# Substitutions in a nanobody directed at a Flavicella heavy-metal-associated domain-containing protein

The target is a heavy-metal-associated domain-containing protein from Flavicella.

Target sequence: MKKIILILLVAFSYGVSAQEVQEKSKKKKIALSVNGNCEMCKARIEKSCLKTTGVKYAQWDVNSKQLNLIFNEYKTSKDEIQQSILMVGHDVDSLTANTDSYKELHTCCQYRED

Starting nanobody, numbered sequentially along the chain: QVQLQESGGGLVQAGGSLRVSCAASGRKISYYNMAWFRQAPGKEREFLAAMTVTGKTTYGDSVRGRFTISRDYAKNSVDLQLDGLRPEDTAVYYCAATLSGKGLTKVEGYSYWGQGTQVTVSS

In silico complex, binder last:
Amino acid sequence: MKKIILILLVAFSYGVSAQEVQEKSKKKKIALSVNGNCEMCKARIEKSCLKTTGVKYAQWDVNSKQLNLIFNEYKTSKDEIQQSILMVGHDVDSLTANTDSYKELHTCCQYRED
Amino acid sequence: QVQLQESGGGLVQAGGSLRVSCAASGRKISYYNMAWFRQAPGKEREFLAAMTVTGKTTYGDSVRGRFTISRDYAKNSVDLQLDGLRPEDTAVYYCAATLSGKGLTKVEGYSYWGQGTQVTVSS
């Protein structure tokens, strides 16, 4: 009769927040979703990425809206590349470019409704 | 990830001034839209000031003309100068950051937050 230590095994959740030290890659490959509607957008998006130190490859497809990137994580990060794209007026994934940056796009490149 | 830490809070007499600072680490503040909010006991967080990555500023109505937001790129910090303080400015002051340019006057627009610094204004 004994032994019933109805103490929940909260200790099993000690699976440890092992600090995940992700090793940086010199050739990190990622894909982002970037809004845009034309070849001028393609040139602008790709140029903004390639001007970022450490970006080795940037290709944006106007139909799929997918931007494929290869970059050196010792020199830059996803956040820095996303901000470069946002600064030239293009929304990236769930991030929205500031209105003044978007409004600087040529009218034919303004992809947002309204 | 960007980490934010506020400092510079304290006790000040009504009519006085105080400068609160938000030090960022892990990322450069130049990549983020930055803002200050405050929360008095029992109230919701109130928007005070924001500065976009392009330098555009917006102020809440209750603090316009009294508070000034600025960036210190050398210290990687965003500061809020609090002038003309009143007892109703007593609150915990919070720094916030986001990459996105949407909703910059609202709590929901910000992804990263500091832990806050207490400002107390005595009469």
């Amino acid at each position: 009769m004994k032994k019933i230590i109805l103490i929940l095994l909260v200790a099993f959740s000690y699976g440890v927040s092992a600090q995940e030290v992700q090793e940086k890659s010199k050739k990190k490959k990622i894909a982002l979703s970037v809004n845009g509607n034309c070849e001028m957008c393609k040139a602008r998006i790709e140029k903004s990425c390639l001007k970022t130190t450490g970006v080795k490859y940037a290709q944006w497809d106007v139909n799929s809206k997918q931007l494929n990137l290869i970059f050196n994580e010792y020199k830059t990060s996803k956040d820095e590349i996303q901000q470069s794209i946002l600064m030239v007026g293009h929304d990236v994934d769930s991030l929205t470019a500031n209105t003044d940056s978007y409004k600087e796009l040529h009218t034919c490149c303004q992809y947002r409704e309204d | 990830q960007v980490q934010l830490q506020e400092s510079g809070g304290g006790l000040v007499q009504a009519g006085g001034s105080l400068r609160v600072s938000c030090a960022a680490s892990g990322r450069k503040i130049s990549y983020y839209n930055m803002a200050w909010f405050r929360q008095a006991p029992g109230k919701e967080r109130e928007f005070l000031a924001a500065m976009t990555v392009t330098g555009k500023t917006t102020y809440g109505d209750s603090v316009r003309g009294r508070f000034t937001i600025s960036r210190d790129y050398a210290k990687n910090s965003v500061d809020l100068q609090l002038d003309g303080l009143r007892p109703e400015d007593t609150a915990v002051y919070y720094c916030a950051a986001t990459l996105s340019g949407k909703g910059l006057t609202k709590v929901e627009g910000y992804s990263y937050w500091g832990q806050g610094t207490q400002v107390t204004v005595s009469s």

All structures and binding outcomes described here are computed predictions rather than laboratory measurements.

## Valine in place of Gly101

The first trial puts valine in place of Gly101, a residue in the binder's CDR3 loop that makes a backbone-to-backbone hydrogen bond with target Thr96. With this substitution, the target is predicted to find the nanobody a looser partner. No reliable binding arrangement emerges; valine's branching close to the backbone may strain the loop. The starting design remains the current lead.

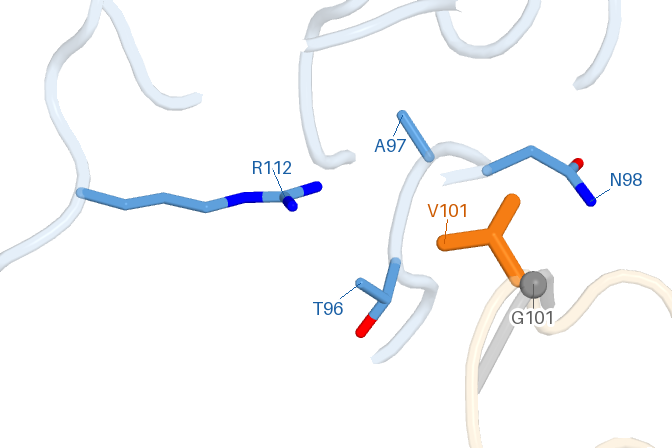
Valine (orange) in place of Gly101 (gray), overlaid on the earlier pose, with target Thr96, Ala97, Asn98 and Arg112 in blue. Only one of the repeated predictions is pictured each time, with dashes for its possible hydrogen bonds; only those that persist from model to model count as bonds in the text.

## Tryptophan in place of Thr54

Binder Thr54, in CDR2, only grazes target Asp100 and Ser101. Tryptophan here is expected to leave the nanobody far less able to bind. The variant's placement is uncertain, but a lightly engaged position may still lack room for so large a ring.

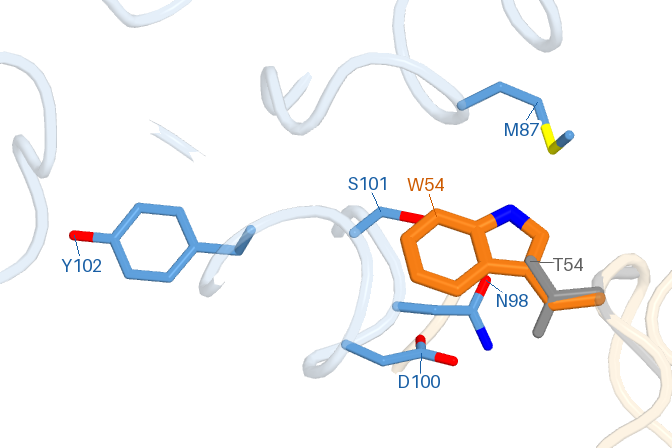
Tryptophan in place of Thr54, overlaid on the earlier pose, with target Met87, Asp100 and Ser101.

## Aspartate in place of Tyr31, histidine in place of Asn33

Two CDR1 residues change together. Aspartate replaces Tyr31, which lies against target Glu80 and Gln83 and hydrogen-bonds to both, while histidine replaces Asn33, a hydrogen-bond partner of target Asn98. Predicted affinity falls far below that of the current lead. No dependable structure results. Exchanging a ring for a negative charge beside Glu80 is a plausible cause, although the two effects cannot be separated.

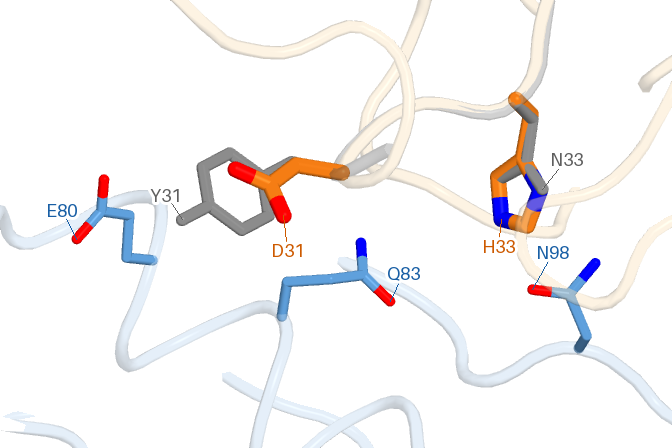
Aspartate and histidine in place of Tyr31 and Asn33, overlaid on the earlier pose, with target Glu80, Gln83 and Asn98.

## Tyrosine in place of Gly101

This trial puts tyrosine in place of binder Gly101, whose backbone bonds to that of target Thr96. Versus the current lead, the variant is predicted to be the stronger binder, and it is carried forward.

Tyr101 keeps the backbone bond, rests against target Gln83, Thr96, Ala97 and Asn98, and hydrogen-bonds to Gln83. Elsewhere, binder Tyr32 gains packing against target Asp79, while binder Asn33 loses its bond to Asn98 and binder Val53 its contact with target Met87. Tyrosine probably outweighs these losses by bridging a target helix and the neighbouring loop with a broad ring and a polar tip, neither of which valine offers.

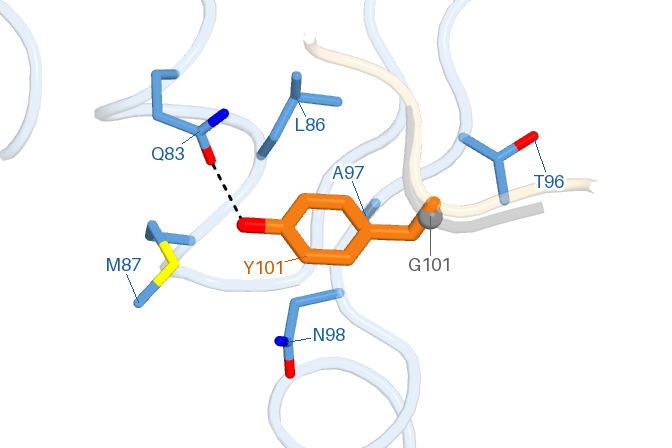
Tyrosine in place of Gly101, with target Gln83, Leu86, Met87 and Thr96 to Asn98.

## Asparagine in place of Ser100, valine in place of Tyr101

Asparagine replaces binder Ser100, which touches target Leu95 and bonds to the Thr96 backbone, and valine replaces Tyr101, the bridge between helix and loop. If both are introduced, the target is expected to find a much looser partner. The complex cannot be modelled with confidence. Losing the tyrosine contacts would fit the earlier trials, though asparagine may also contribute.

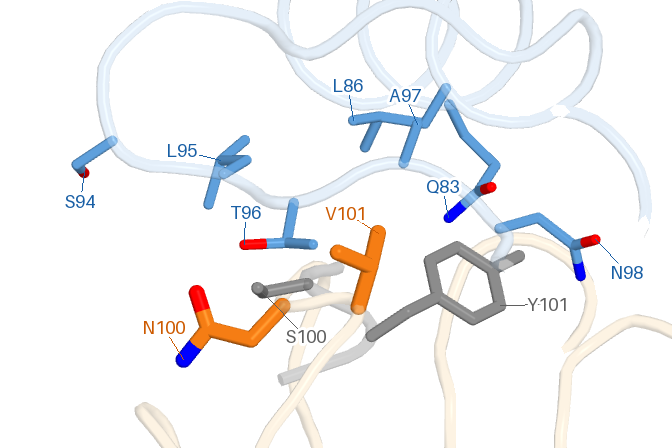
Asparagine and valine in place of Ser100 and Tyr101, overlaid on the earlier pose, with target Gln83, Leu95 and Thr96.

## Asparagine in place of Val53

In the current lead, Val53 of CDR2 sits against target Gln83. The asparagine variant is predicted to be much less able to bind. Its contacts are unresolved, but a polar amide costs more to remove from water than valine does and may suit this spot poorly.

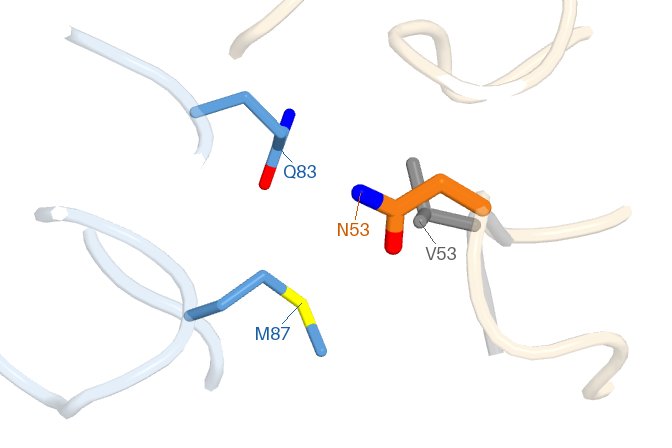
Asparagine in place of Val53, overlaid on the earlier pose, with target Gln83 and Met87.

## Tyrosine in place of Leu99

Tyrosine replaces Leu99 of CDR3, which nestles among target Asp79, Gln82 and Leu95 and bonds through its backbone to Gln83. Computed affinity declines steeply from the current lead. No trustworthy pose is found; a space that accepts leucine may not accommodate a longer, rigid ring.

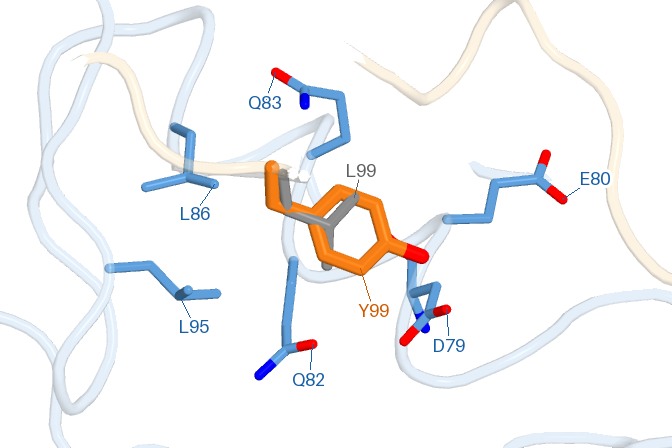
Tyrosine in place of Leu99, overlaid on the earlier pose, with target Asp79, Gln82, Gln83 and Leu95.

## Glutamine in place of Leu99, arginine in place of Tyr101

Glutamine and arginine replace binder Leu99 and Tyr101, which together cover the target helix around Gln83 and the loop from Leu95 to Asn98. Against the current lead, this variant is modelled as by far the weaker binder. It has no well-defined placement. Flexible polar chains probably reproduce the original packing poorly, but neither substitution can be blamed individually.

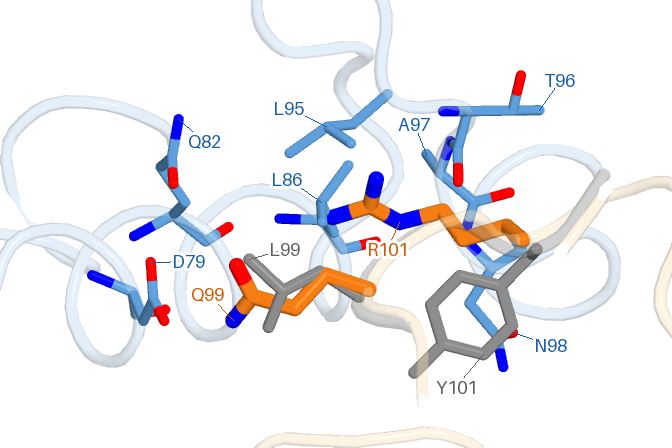
Glutamine and arginine in place of Leu99 and Tyr101, overlaid on the earlier pose, with target Asp79, Gln82 and Leu95 to Asn98.

## Methionine in place of Val53

This trial puts methionine in place of binder Val53, next to target Gln83. The target is predicted to find the resulting nanobody a far looser partner. The new contacts are too uncertain to interpret. Since both methionine and asparagine fare badly, valine's compact shape seems to matter beyond its hydrophobicity.

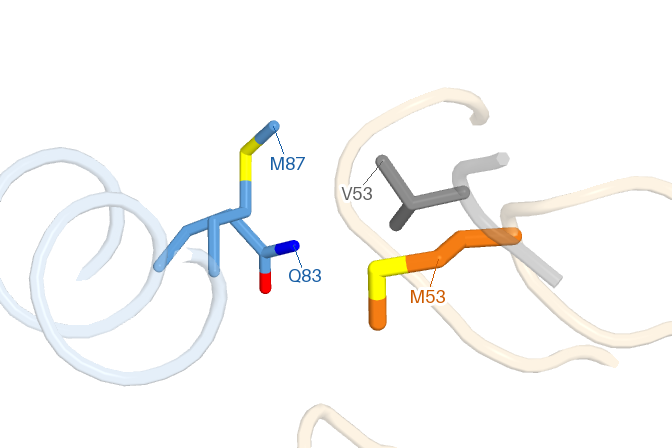
Methionine in place of Val53, with target Gln83 and Met87.

## Proline in place of Tyr101

Binder Tyr101 hydrogen-bonds to target Gln83 and the Thr96 backbone. Proline here is expected to leave the nanobody far less capable of binding. No convincing complex is obtained. Proline removes the aromatic ring, lacks a backbone amide hydrogen and constrains the loop, any of which could disturb the interface.

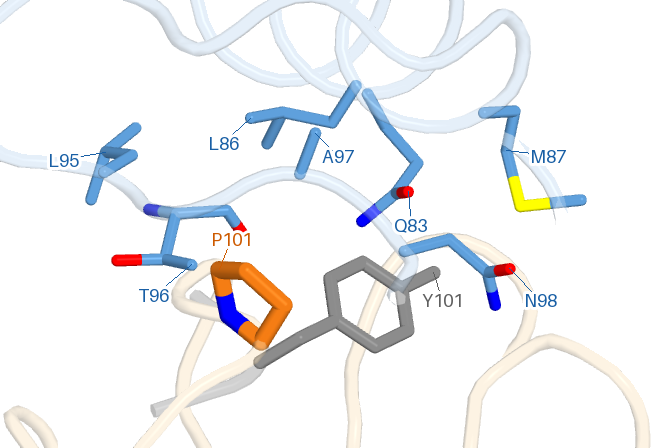
Proline in place of Tyr101, overlaid on the earlier pose, with target Gln83 and Thr96 to Asn98.

## Arginine in place of Ser100

Arginine replaces binder Ser100, which lies against target Leu95 and bonds to the Thr96 backbone. The predicted result is a large drop in affinity from the current lead. The binding geometry is unclear, but a long, charged chain probably cannot fit where CDR3 approaches the target loop.

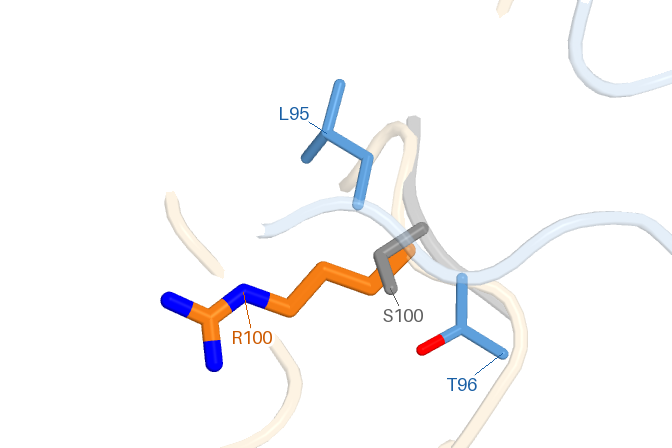
Arginine in place of Ser100, overlaid on the earlier pose, with target Leu95 and Thr96.

## Tryptophan in place of Tyr32, glycine in place of Ser100

Tryptophan replaces Tyr32 of CDR1, which touches and hydrogen-bonds to target Asp79, and glycine replaces binder Ser100 beside target Leu95 and Thr96. Compared with the current lead, the variant is computed to be the stronger binder, and both substitutions are carried forward.

Trp32 lies against Asp79 without the hydrogen bond, and Gly100 merely brushes target Leu86, Leu95 and Thr96. Binder Val53 regains target Met87, while binder Tyr31 loses its bond to target Glu80. These contacts do not readily explain the gain. A broader ring may pack better, or glycine may let CDR3 settle more comfortably, but neither is tested alone.

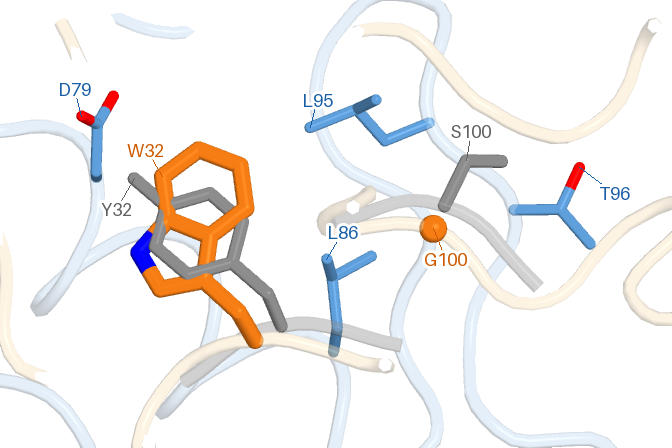
Tryptophan and glycine in place of Tyr32 and Ser100, with target Asp79, Leu86, Leu95 and Thr96.

## Arginine in place of Tyr31

Binder Tyr31 still rests on target Glu80 and Gln83, its backbone bonding to the latter. If arginine takes its place, the target is expected to find a much looser partner. Although arginine could in principle pair with Glu80, no reliable pose supports this, suggesting that the flat ring matters more than complementary charge.

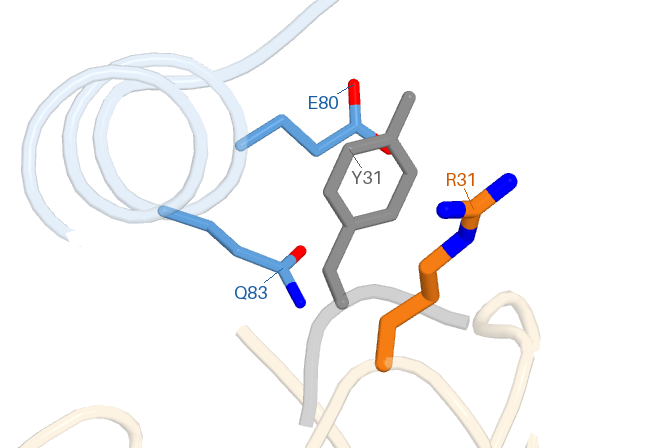
Arginine in place of Tyr31, with target Glu80 and Gln83.

## Phenylalanine in place of Gly100

Binder Gly100 makes only glancing contact with target Leu86, Leu95 and Thr96. The phenylalanine variant is predicted to be far less able to bind. Its position on the target is uncertain. Nearby leucines might seem to invite a hydrophobic ring, but this result, like that for arginine here, points to a lack of space.

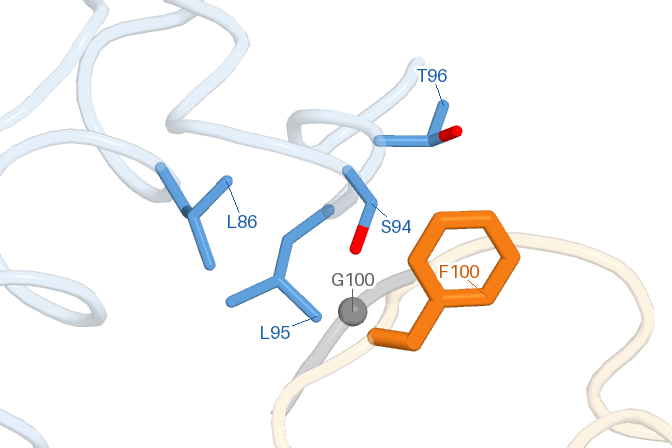
Phenylalanine in place of Gly100, overlaid on the earlier pose, with target Leu86, Leu95 and Thr96.

## Valine in place of Tyr31, phenylalanine in place of Leu99

Valine replaces binder Tyr31, which covers target Glu80 and Gln83, and phenylalanine replaces binder Leu99, which meets target Asp79 and Leu95. Modelled affinity falls sharply relative to the current lead. No contacts can be firmly assigned. The result fits a preference for a ring at position 31 and against one at 99, without isolating either.

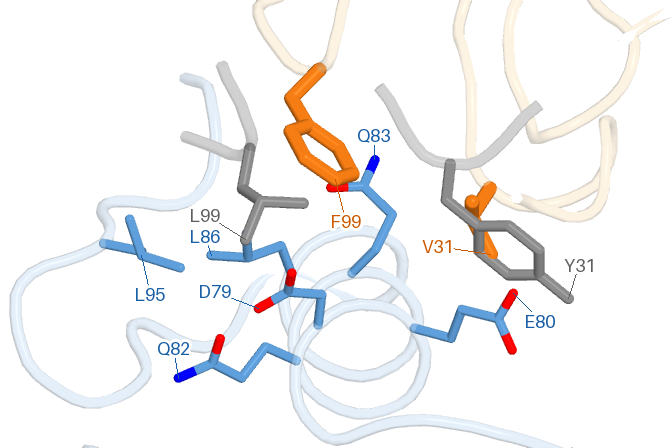
Valine and phenylalanine in place of Tyr31 and Leu99, with target Asp79, Glu80, Gln83 and Leu95.

## Glutamate in place of Tyr101

Glutamate replaces binder Tyr101, which now lies against target Gln83, Leu86, Ala97 and Asn98. Versus the current lead, the variant is predicted to be much the weaker binder. Its modelled arrangement is unreliable, but a charged carboxylate is probably a poor replacement for a ring on this partly nonpolar surface.

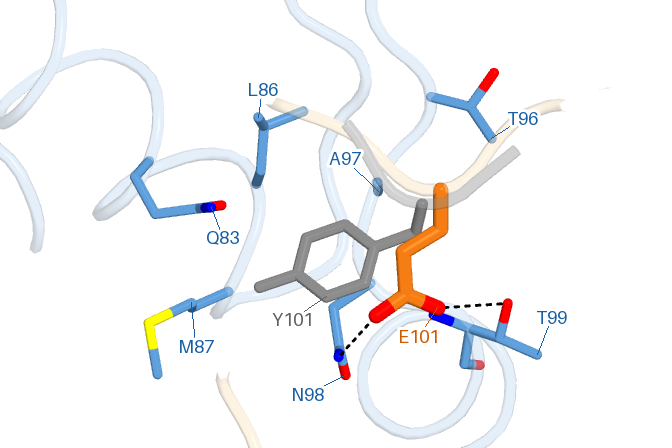
Glutamate in place of Tyr101, with target Gln83, Leu86, Ala97 and Asn98.

## Lysine in place of Trp32

Binder Trp32 leans on target Asp79. With lysine in its place, the target is predicted to find a far looser partner. No credible pose shows a salt bridge forming. As both tyrosine and tryptophan are accepted, the position appears to favor aromatic surface over positive charge.

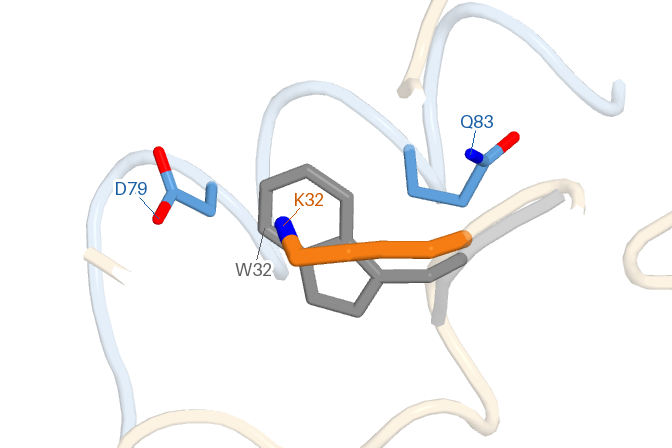
Lysine in place of Trp32, overlaid on the earlier pose, with target Asp79 and Gln83.

## The resulting design and the target's preferences

The best design comes from the twelfth trial and carries tryptophan in place of Tyr32, glycine in place of Ser100 and tyrosine in place of Gly101. It is predicted to bind far better than the starting nanobody, through a confidently modelled interface.

Final sequence: QVQLQESGGGLVQAGGSLRVSCAASGRKISYWNMAWFRQAPGKEREFLAAMTVTGKTTYGDSVRGRFTISRDYAKNSVDLQLDGLRPEDTAVYYCAATLGYKGLTKVEGYSYWGQGTQVTVSS

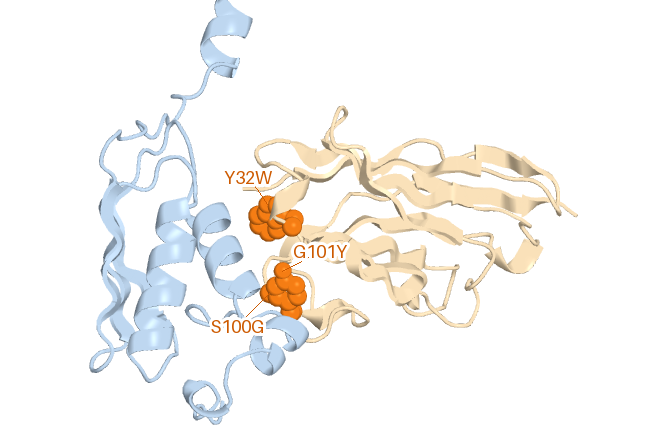
The final complex, with the target pale blue, the binder pale orange and the side chains that differ from the start as orange spheres.

The predictions favor a binder that spans the target's helical face from Asp79 to Met87 and its loop from Leu95 to Asn98. In CDR3, this means leucine at 99, a small residue at 100 and tyrosine at 101, the only substitution to improve predicted binding on its own. Binder Tyr101 bonds to target Gln83 and the Thr96 backbone. Along the helix, the predictions favor aromatic residues at binder positions 31 and 32 and a compact valine at 53. Binder Arg27 forms a salt bridge with target Asp79 and binder Lys102 rests against target Thr96, although neither is varied.

The predictions disfavor bulky replacements at binder positions 54 and 100, tyrosine at 99, longer or polar chains at 53, and loss of the ring at 101. They also argue against trading the CDR1 aromatics for positive charges, even beside the acidic Asp79 and Glu80, where fit appears to count for more than charge.